# Fitting an antibody to a thioredoxin-like fold

How does an antibody cover exposed methionines while also satisfying the basic side chains and polar backbone beside them? That is the problem posed by this site on a bacterial thioredoxin-like fold domain-containing protein. All structures and binding outcomes here come from computation, and none has been measured.

Target: MEIKVLGTGCPKCKALEKITREVVEESNLNATISKVEDIVEIMKFNVMTTPALVVDGKVVLKGRVPSNDELKEILTKKVFML

Starting antibody Fv: VH: EVQLQESGPSLVKPSQTLSLTCSVTGDSITEDNYSWIRKFPGNKLEYMGYIEADGNAYYHPSLKSRISITRDTSKNQHYLQLSSVTTEDTATYYCANDGLQYWGEGTLVTVSA VL: DIVLTQSPATLSVTPGDSVSLSCRASQSVSGYLHWYQQKSHESPRLLIKYAKAPDSGIPSRFSGSGSGTDFTLSINSVETEDFGMYFCQQNRASLWTFGGGTKLEIK

Numbering runs sequentially along each chain. Each variant is made from, and compared with, the best design so far, called the template.

## The rim and the light-chain loops

Heavy-chain E31 and light-chain S94 have no stable partner on the target. Would you keep or drop heavy-chain E31I + light-chain S94N?

Prediction: Either way; modelled binding hardly shifts, and the template stays. The isoleucine rests against target L82, the asparagine grazes target K12, and light-chain Y32 gains a hydrogen bond to target T8. Added contacts need not bring an advantage.

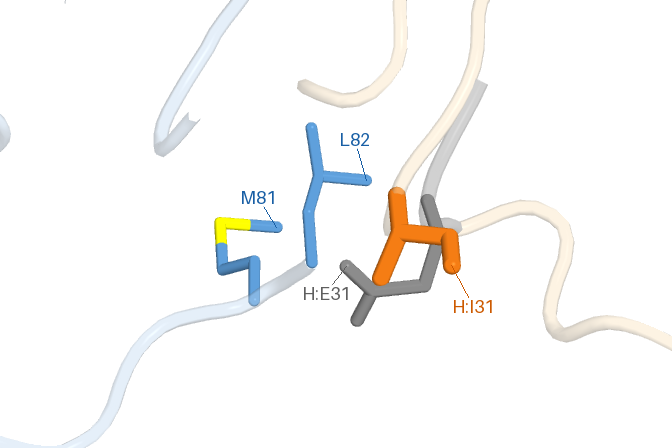
Heavy-chain E31I near target M81 and L82, with the old side chain gray, the new one orange and target residues blue. These views use one predicted model apiece and draw its polar contacts as dashes; the text goes by what most predictions agree on, which may be fewer bonds.

Heavy-chain E52 lies against target R64, and light-chain Y32 against target T8 and T50. Light-chain Y50 covers target I39, M43 and M48 and hydrogen-bonds to the V47 backbone. What is the effect of heavy-chain E52Y + light-chain Y32Q + light-chain Y50R?

Prediction: Negative, and the variant cannot be placed reliably. Putting a charged arginine over a hydrophobic patch is a plausible cause, though the other substitutions may contribute.

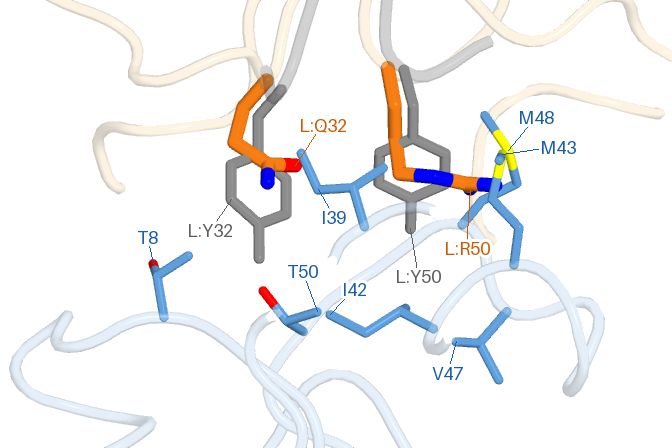
Light-chain Y50R and Y32Q, overlaid on the template's pose, with target T8, I39, M43 and M48.

Heavy-chain D54 forms a salt bridge with target R64 but sits near the like-charged target E70. Heavy-chain E31 and light-chain A93 lack lasting contacts. Imagine heavy-chain E31I + heavy-chain D54N + light-chain A93T: how would affinity compare?

Prediction: Comparable computed affinity, so the template stands. The asparagine only brushes target R64 and E70, the other new residues stay unengaged, and heavy-chain D98 now meets target K62. Removing an attraction and a repulsion together may be an even trade.

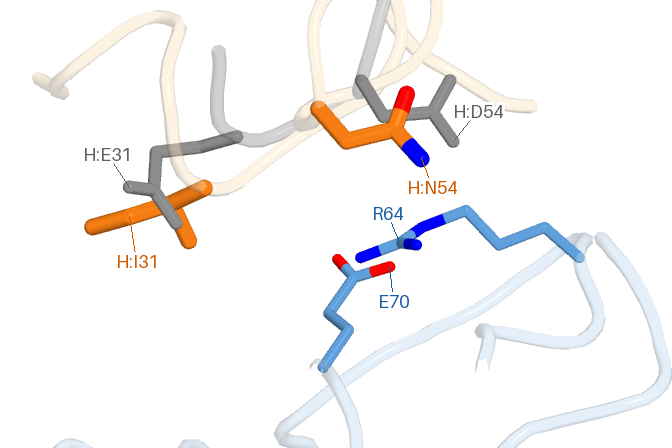
Heavy-chain D54N and E31I, with target R64 and E70.

## CDR-H3 and the surrounding loops

Heavy-chain D98 hydrogen-bonds to target T49, which it and light-chain W96 both lean on; light-chain A93 is unengaged. Would you keep heavy-chain D98Y + light-chain A93G + light-chain W96H?

Prediction: Either way; expected binding is similar, and the template is unchanged. The tyrosine lies against target T49 and G63, perhaps offsetting the lost contacts, while the glycine and histidine find no partner. Heavy-chain D32 reaches target K62 as heavy-chain N33 loses its bond to that residue's backbone.

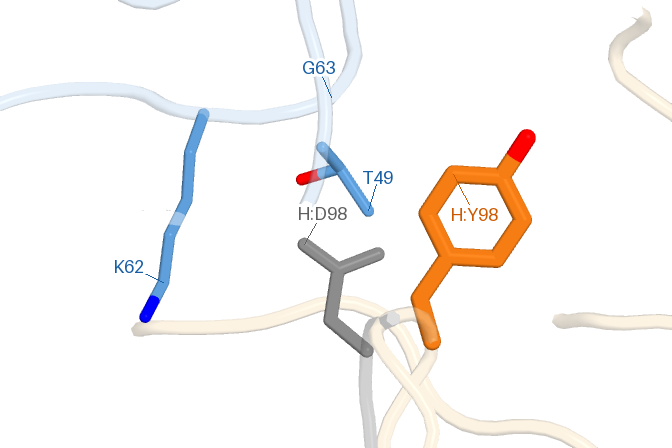
Heavy-chain D98Y, with target T49, K62 and G63.

Return to heavy-chain D98, bonded to target T49, and add two positions without stable contacts. What is the effect of heavy-chain E31I + heavy-chain D98Q + light-chain K52D?

Prediction: Positive, and this becomes the template. The glutamine rests on target T49, and the new aspartate stays free. The isoleucine meets target V60 and pairs backbone to backbone with target K62. Heavy-chain T30, D32 and Q101 gain contacts with target R64, K62 and N46, respectively. Heavy-chain N33 and Y50 lose their hydrogen bonds, and heavy-chain D54 escapes target E70.

Heavy-chain E31I also appears in neutral variants, so the gain may reflect a combination that reseats CDR-H1 along the target's strand.

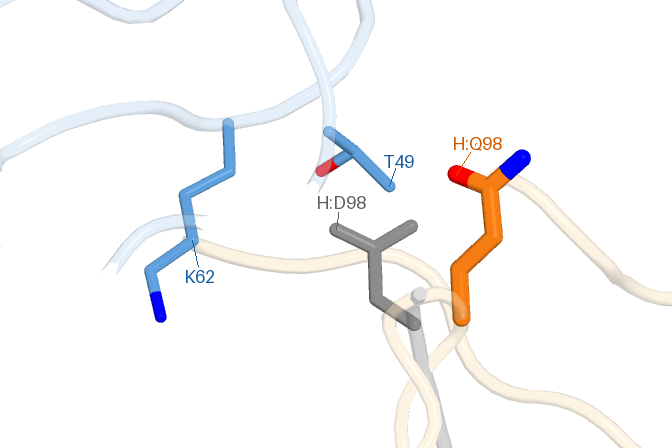
Heavy-chain D98Q, with target T49 and K62.

Light-chain Y32 now just grazes target T8, while light-chain S30 and S94 hold nothing. Imagine light-chain S30E + Y32S + S94N: how would affinity compare?

Prediction: Lower expected affinity, so the template stays. None of the new residues makes a lasting contact, and the antibody shifts on the target. The tyrosine may help position it more than that light touch suggests.

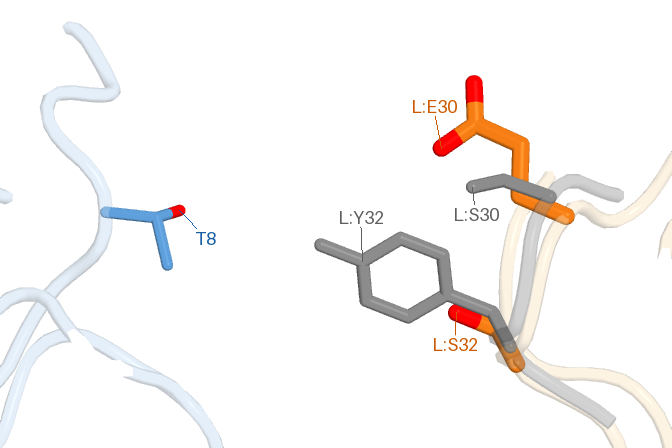
Light-chain Y32S and S30E, with target T8.

## Around CDR-H2

In this template, heavy-chain D54 has no stable partner, and light-chain W96 only brushes target T49. Would you keep or drop heavy-chain D54N + light-chain W96H?

Prediction: Keep it; modelled binding improves, giving a new template. The asparagine skims target R64, the histidine is unengaged, and the backbone of heavy-chain G99 gains a hydrogen bond to target T49. Each substitution appears earlier in a neutral variant. They may cost less now that the original residues have largely lost their contacts.

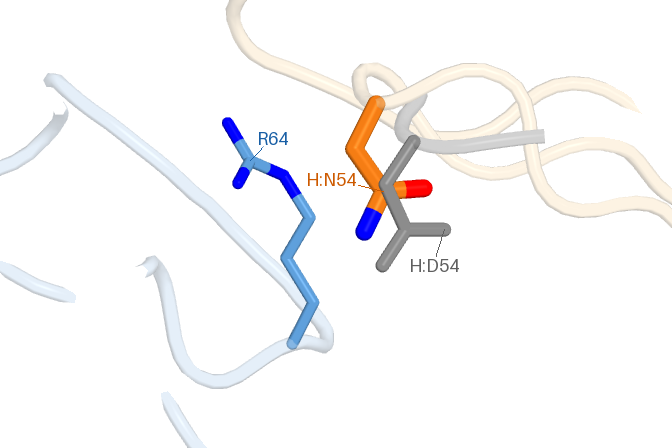
Heavy-chain D54N, with target R64.

Neither heavy-chain Y34 nor heavy-chain Y58 consistently touches the target. What is the effect of heavy-chain Y34W + Y58E?

Prediction: Positive, and both substitutions join the template. Neither new residue has a stable partner, so the contacts do not explain the gain.

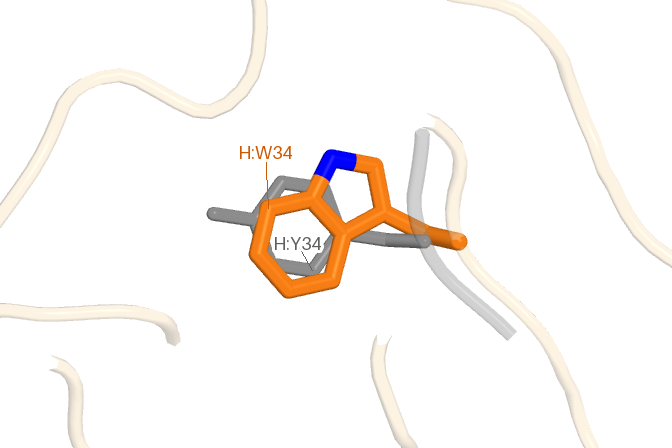
Heavy-chain Y34W, with no target residue close enough to draw.

## The target's strand and methionine patch

Heavy-chain D32 lies against target K62 and forms a salt bridge with it; heavy-chain Y102 hydrogen-bonds to target N46. Imagine heavy-chain D32W + Y102H: how would affinity compare?

Prediction: Far lower computed affinity, with no dependable structure for the complex. Tryptophan cannot supply the charge pairing, and histidine may fall short of target N46. Either could be responsible.

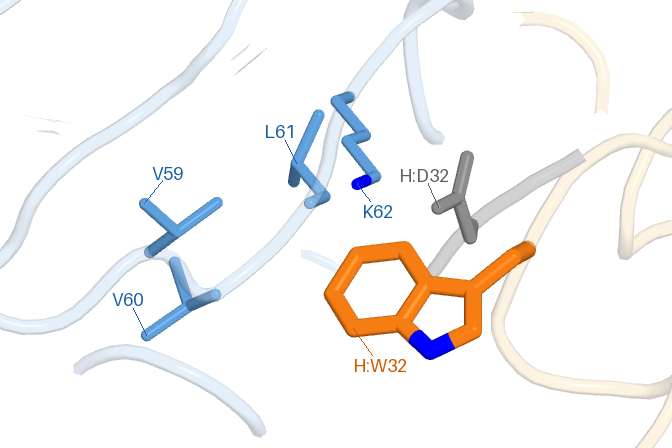
Heavy-chain D32W, with target V59, V60, L61 and K62.

Heavy-chain T30 grazes target R64, and heavy-chain I31 pairs with the backbone of target K62. Would you keep heavy-chain T30K + I31P?

Prediction: Drop it; modelled binding suffers badly, and the placement is uncertain. Proline lacks an amide hydrogen and constrains the backbone, which may spoil the pairing. The lysine also brings positive charge toward a basic surface.

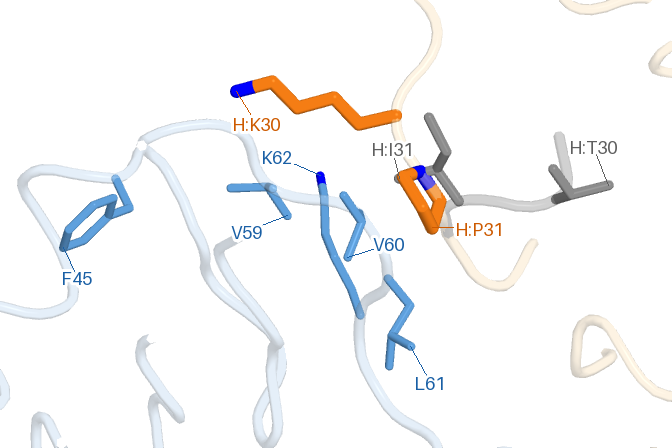
Heavy-chain I31P and T30K, overlaid on the template's pose, with target F45 and V59 through K62.

Heavy-chain Y50 only brushes target K12, whereas light-chain Y50 covers target I39, M43 and M48. What is the effect of heavy-chain Y50R + light-chain Y50V?

Prediction: Strongly negative, and no reliable arrangement emerges. Valine is probably too small to span the hydrophobic patch, while arginine may repel target K12.

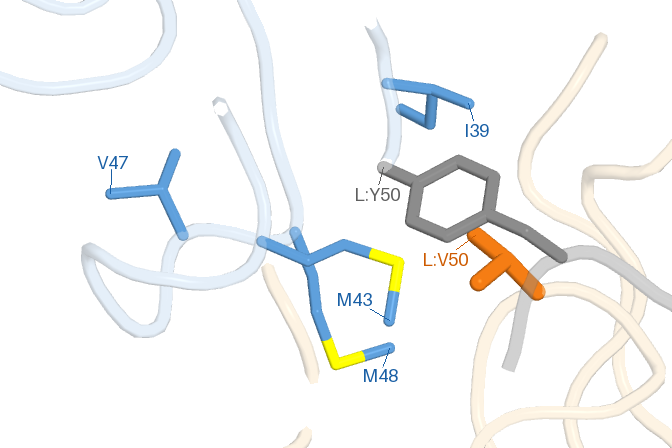
Light-chain Y50V, with target I39, M43, V47 and M48.

Heavy-chain I31 holds the backbone of target K62, and heavy-chain E52 forms a salt bridge with target K12 while touching target R64. Light-chain K49, a framework residue, lies along target M43 and M48. How would affinity compare with heavy-chain I31P + heavy-chain E52T + light-chain K49L?

Prediction: Much lower expected affinity, with a pose too uncertain to read. Backbone pairing, charge pairing and methionine packing are all at risk, so proline cannot take sole blame.

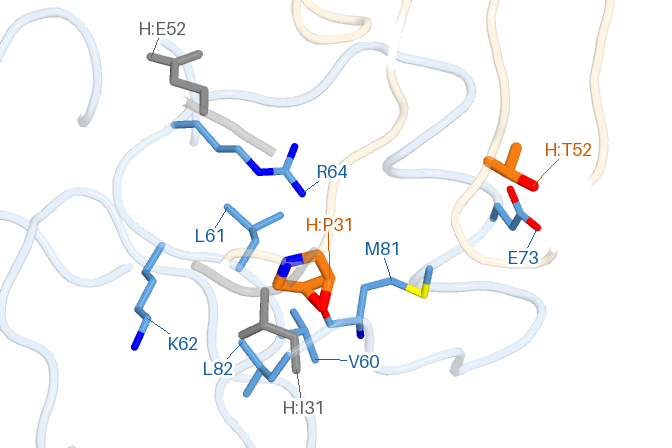
Heavy-chain I31P and E52T, with target residues including V60, K62 and R64.

Heavy-chain D32 pairs with the charge of target K62, heavy-chain N54 skims target R64, and heavy-chain Y102 bonds to target N46. Would you keep heavy-chain D32E + N54G + Y102R?

Prediction: Drop it; computed binding falls sharply. The glutamate preserves the salt bridge, but neither glycine nor arginine engages the target. The lost bond to target N46 or a looser CDR-H2 may be the cost.

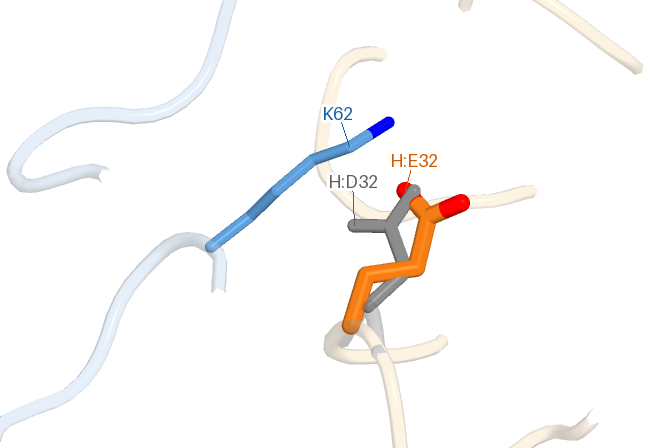
Heavy-chain D32E, with target K62.

Heavy-chain I31 bonds to the backbone of target K62. Heavy-chain Q101 hydrogen-bonds to both backbone and side chain of target N46 and touches target M48. What is the effect of heavy-chain I31N + Q101E?

Prediction: Strongly negative. The asparagine merely grazes target K62, and the glutamate retains only target M48, plausibly because it lacks glutamine's hydrogen-bond donor. Heavy-chain G99 and Y102 lose their hydrogen bonds, and light-chain K49 leaves target M43. New polar contacts, from heavy-chain N33 to target K62 and from heavy-chain Y50 and E58 to target K12, apparently cannot compensate.

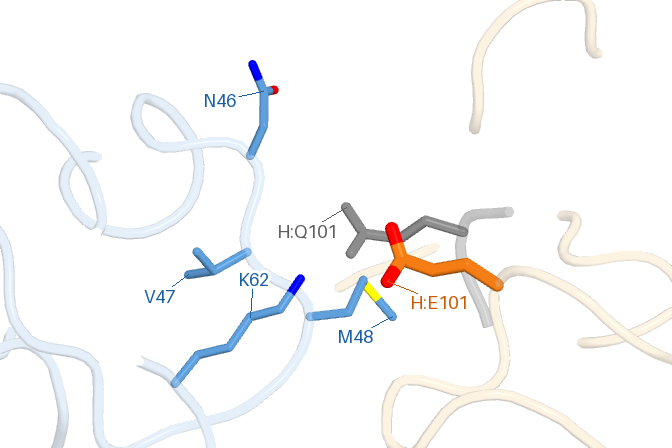
Heavy-chain Q101E, with target N46, V47, M48 and K62.

Heavy-chain I31 and G99 use their backbones to bond to target K62 and T49, respectively. Imagine heavy-chain I31V + G99V: how would affinity compare?

Prediction: Far lower modelled affinity, so the template stays. Heavy-chain V31 keeps the backbone pairing and touches target V60. Heavy-chain V99 presses against target M48 and T49 without the hydrogen bond, and heavy-chain Q98 loses target T49. Crowding where the glycine sat is the likelier cause, though it is not tested alone.

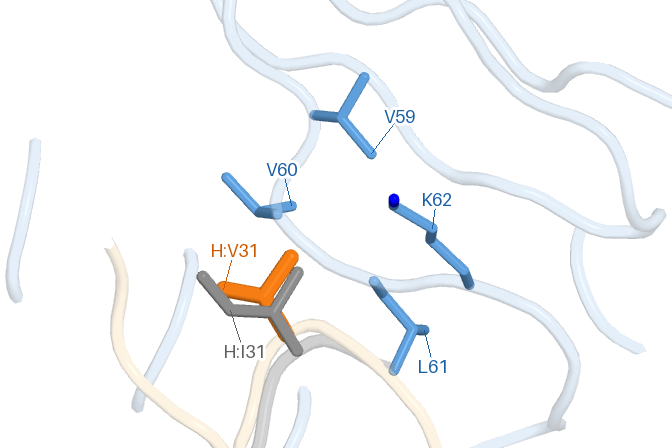
Heavy-chain I31V, with target V59, V60, L61 and K62.

## The whole interface

The best design carries heavy-chain E31I + Y34W + D54N + Y58E + D98Q and light-chain K52D + W96H. It is predicted to bind far better than the start, with moderate confidence in its modelled interface.

Final design: VH: EVQLQESGPSLVKPSQTLSLTCSVTGDSITIDNWSWIRKFPGNKLEYMGYIEANGNAEYHPSLKSRISITRDTSKNQHYLQLSSVTTEDTATYYCANQGLQYWGEGTLVTVSA VL: DIVLTQSPATLSVTPGDSVSLSCRASQSVSGYLHWYQQKSHESPRLLIKYADAPDSGIPSRFSGSGSGTDFTLSINSVETEDFGMYFCQQNRASLHTFGGGTKLEIK

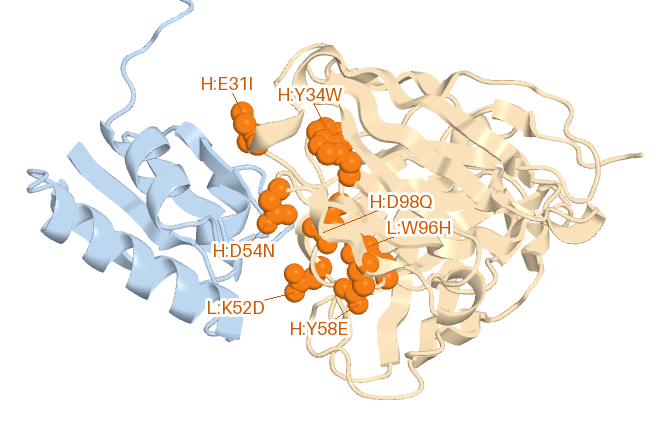
The final complex, with the target pale blue, the binder pale orange and side chains that differ from the start as orange spheres.

What does this target want? Because the substitutions come in groups, each position's role is an inference. The predictions favor broad cover over target I39, M43 and M48, supplied by an aromatic light-chain Y50 with light-chain H34, K49 and A53 around it. They also favor keeping light-chain Y32 beside target T8.

On the basic side, they favor a hydrophobic heavy-chain I31 whose backbone pairs with target K62, and acidic heavy-chain D32 and E52 facing target K62 and K12. In CDR-H3, they favor heavy-chain Q98 and a small G99 against target T49, with the amide of heavy-chain Q101 and the tyrosine at heavy-chain 102 bonding to target N46.

The changes to avoid, on these predictions, are proline at heavy-chain 31, bulk at heavy-chain 32 or 99, charge at heavy-chain 101 or 102, and a small or charged replacement for light-chain Y50.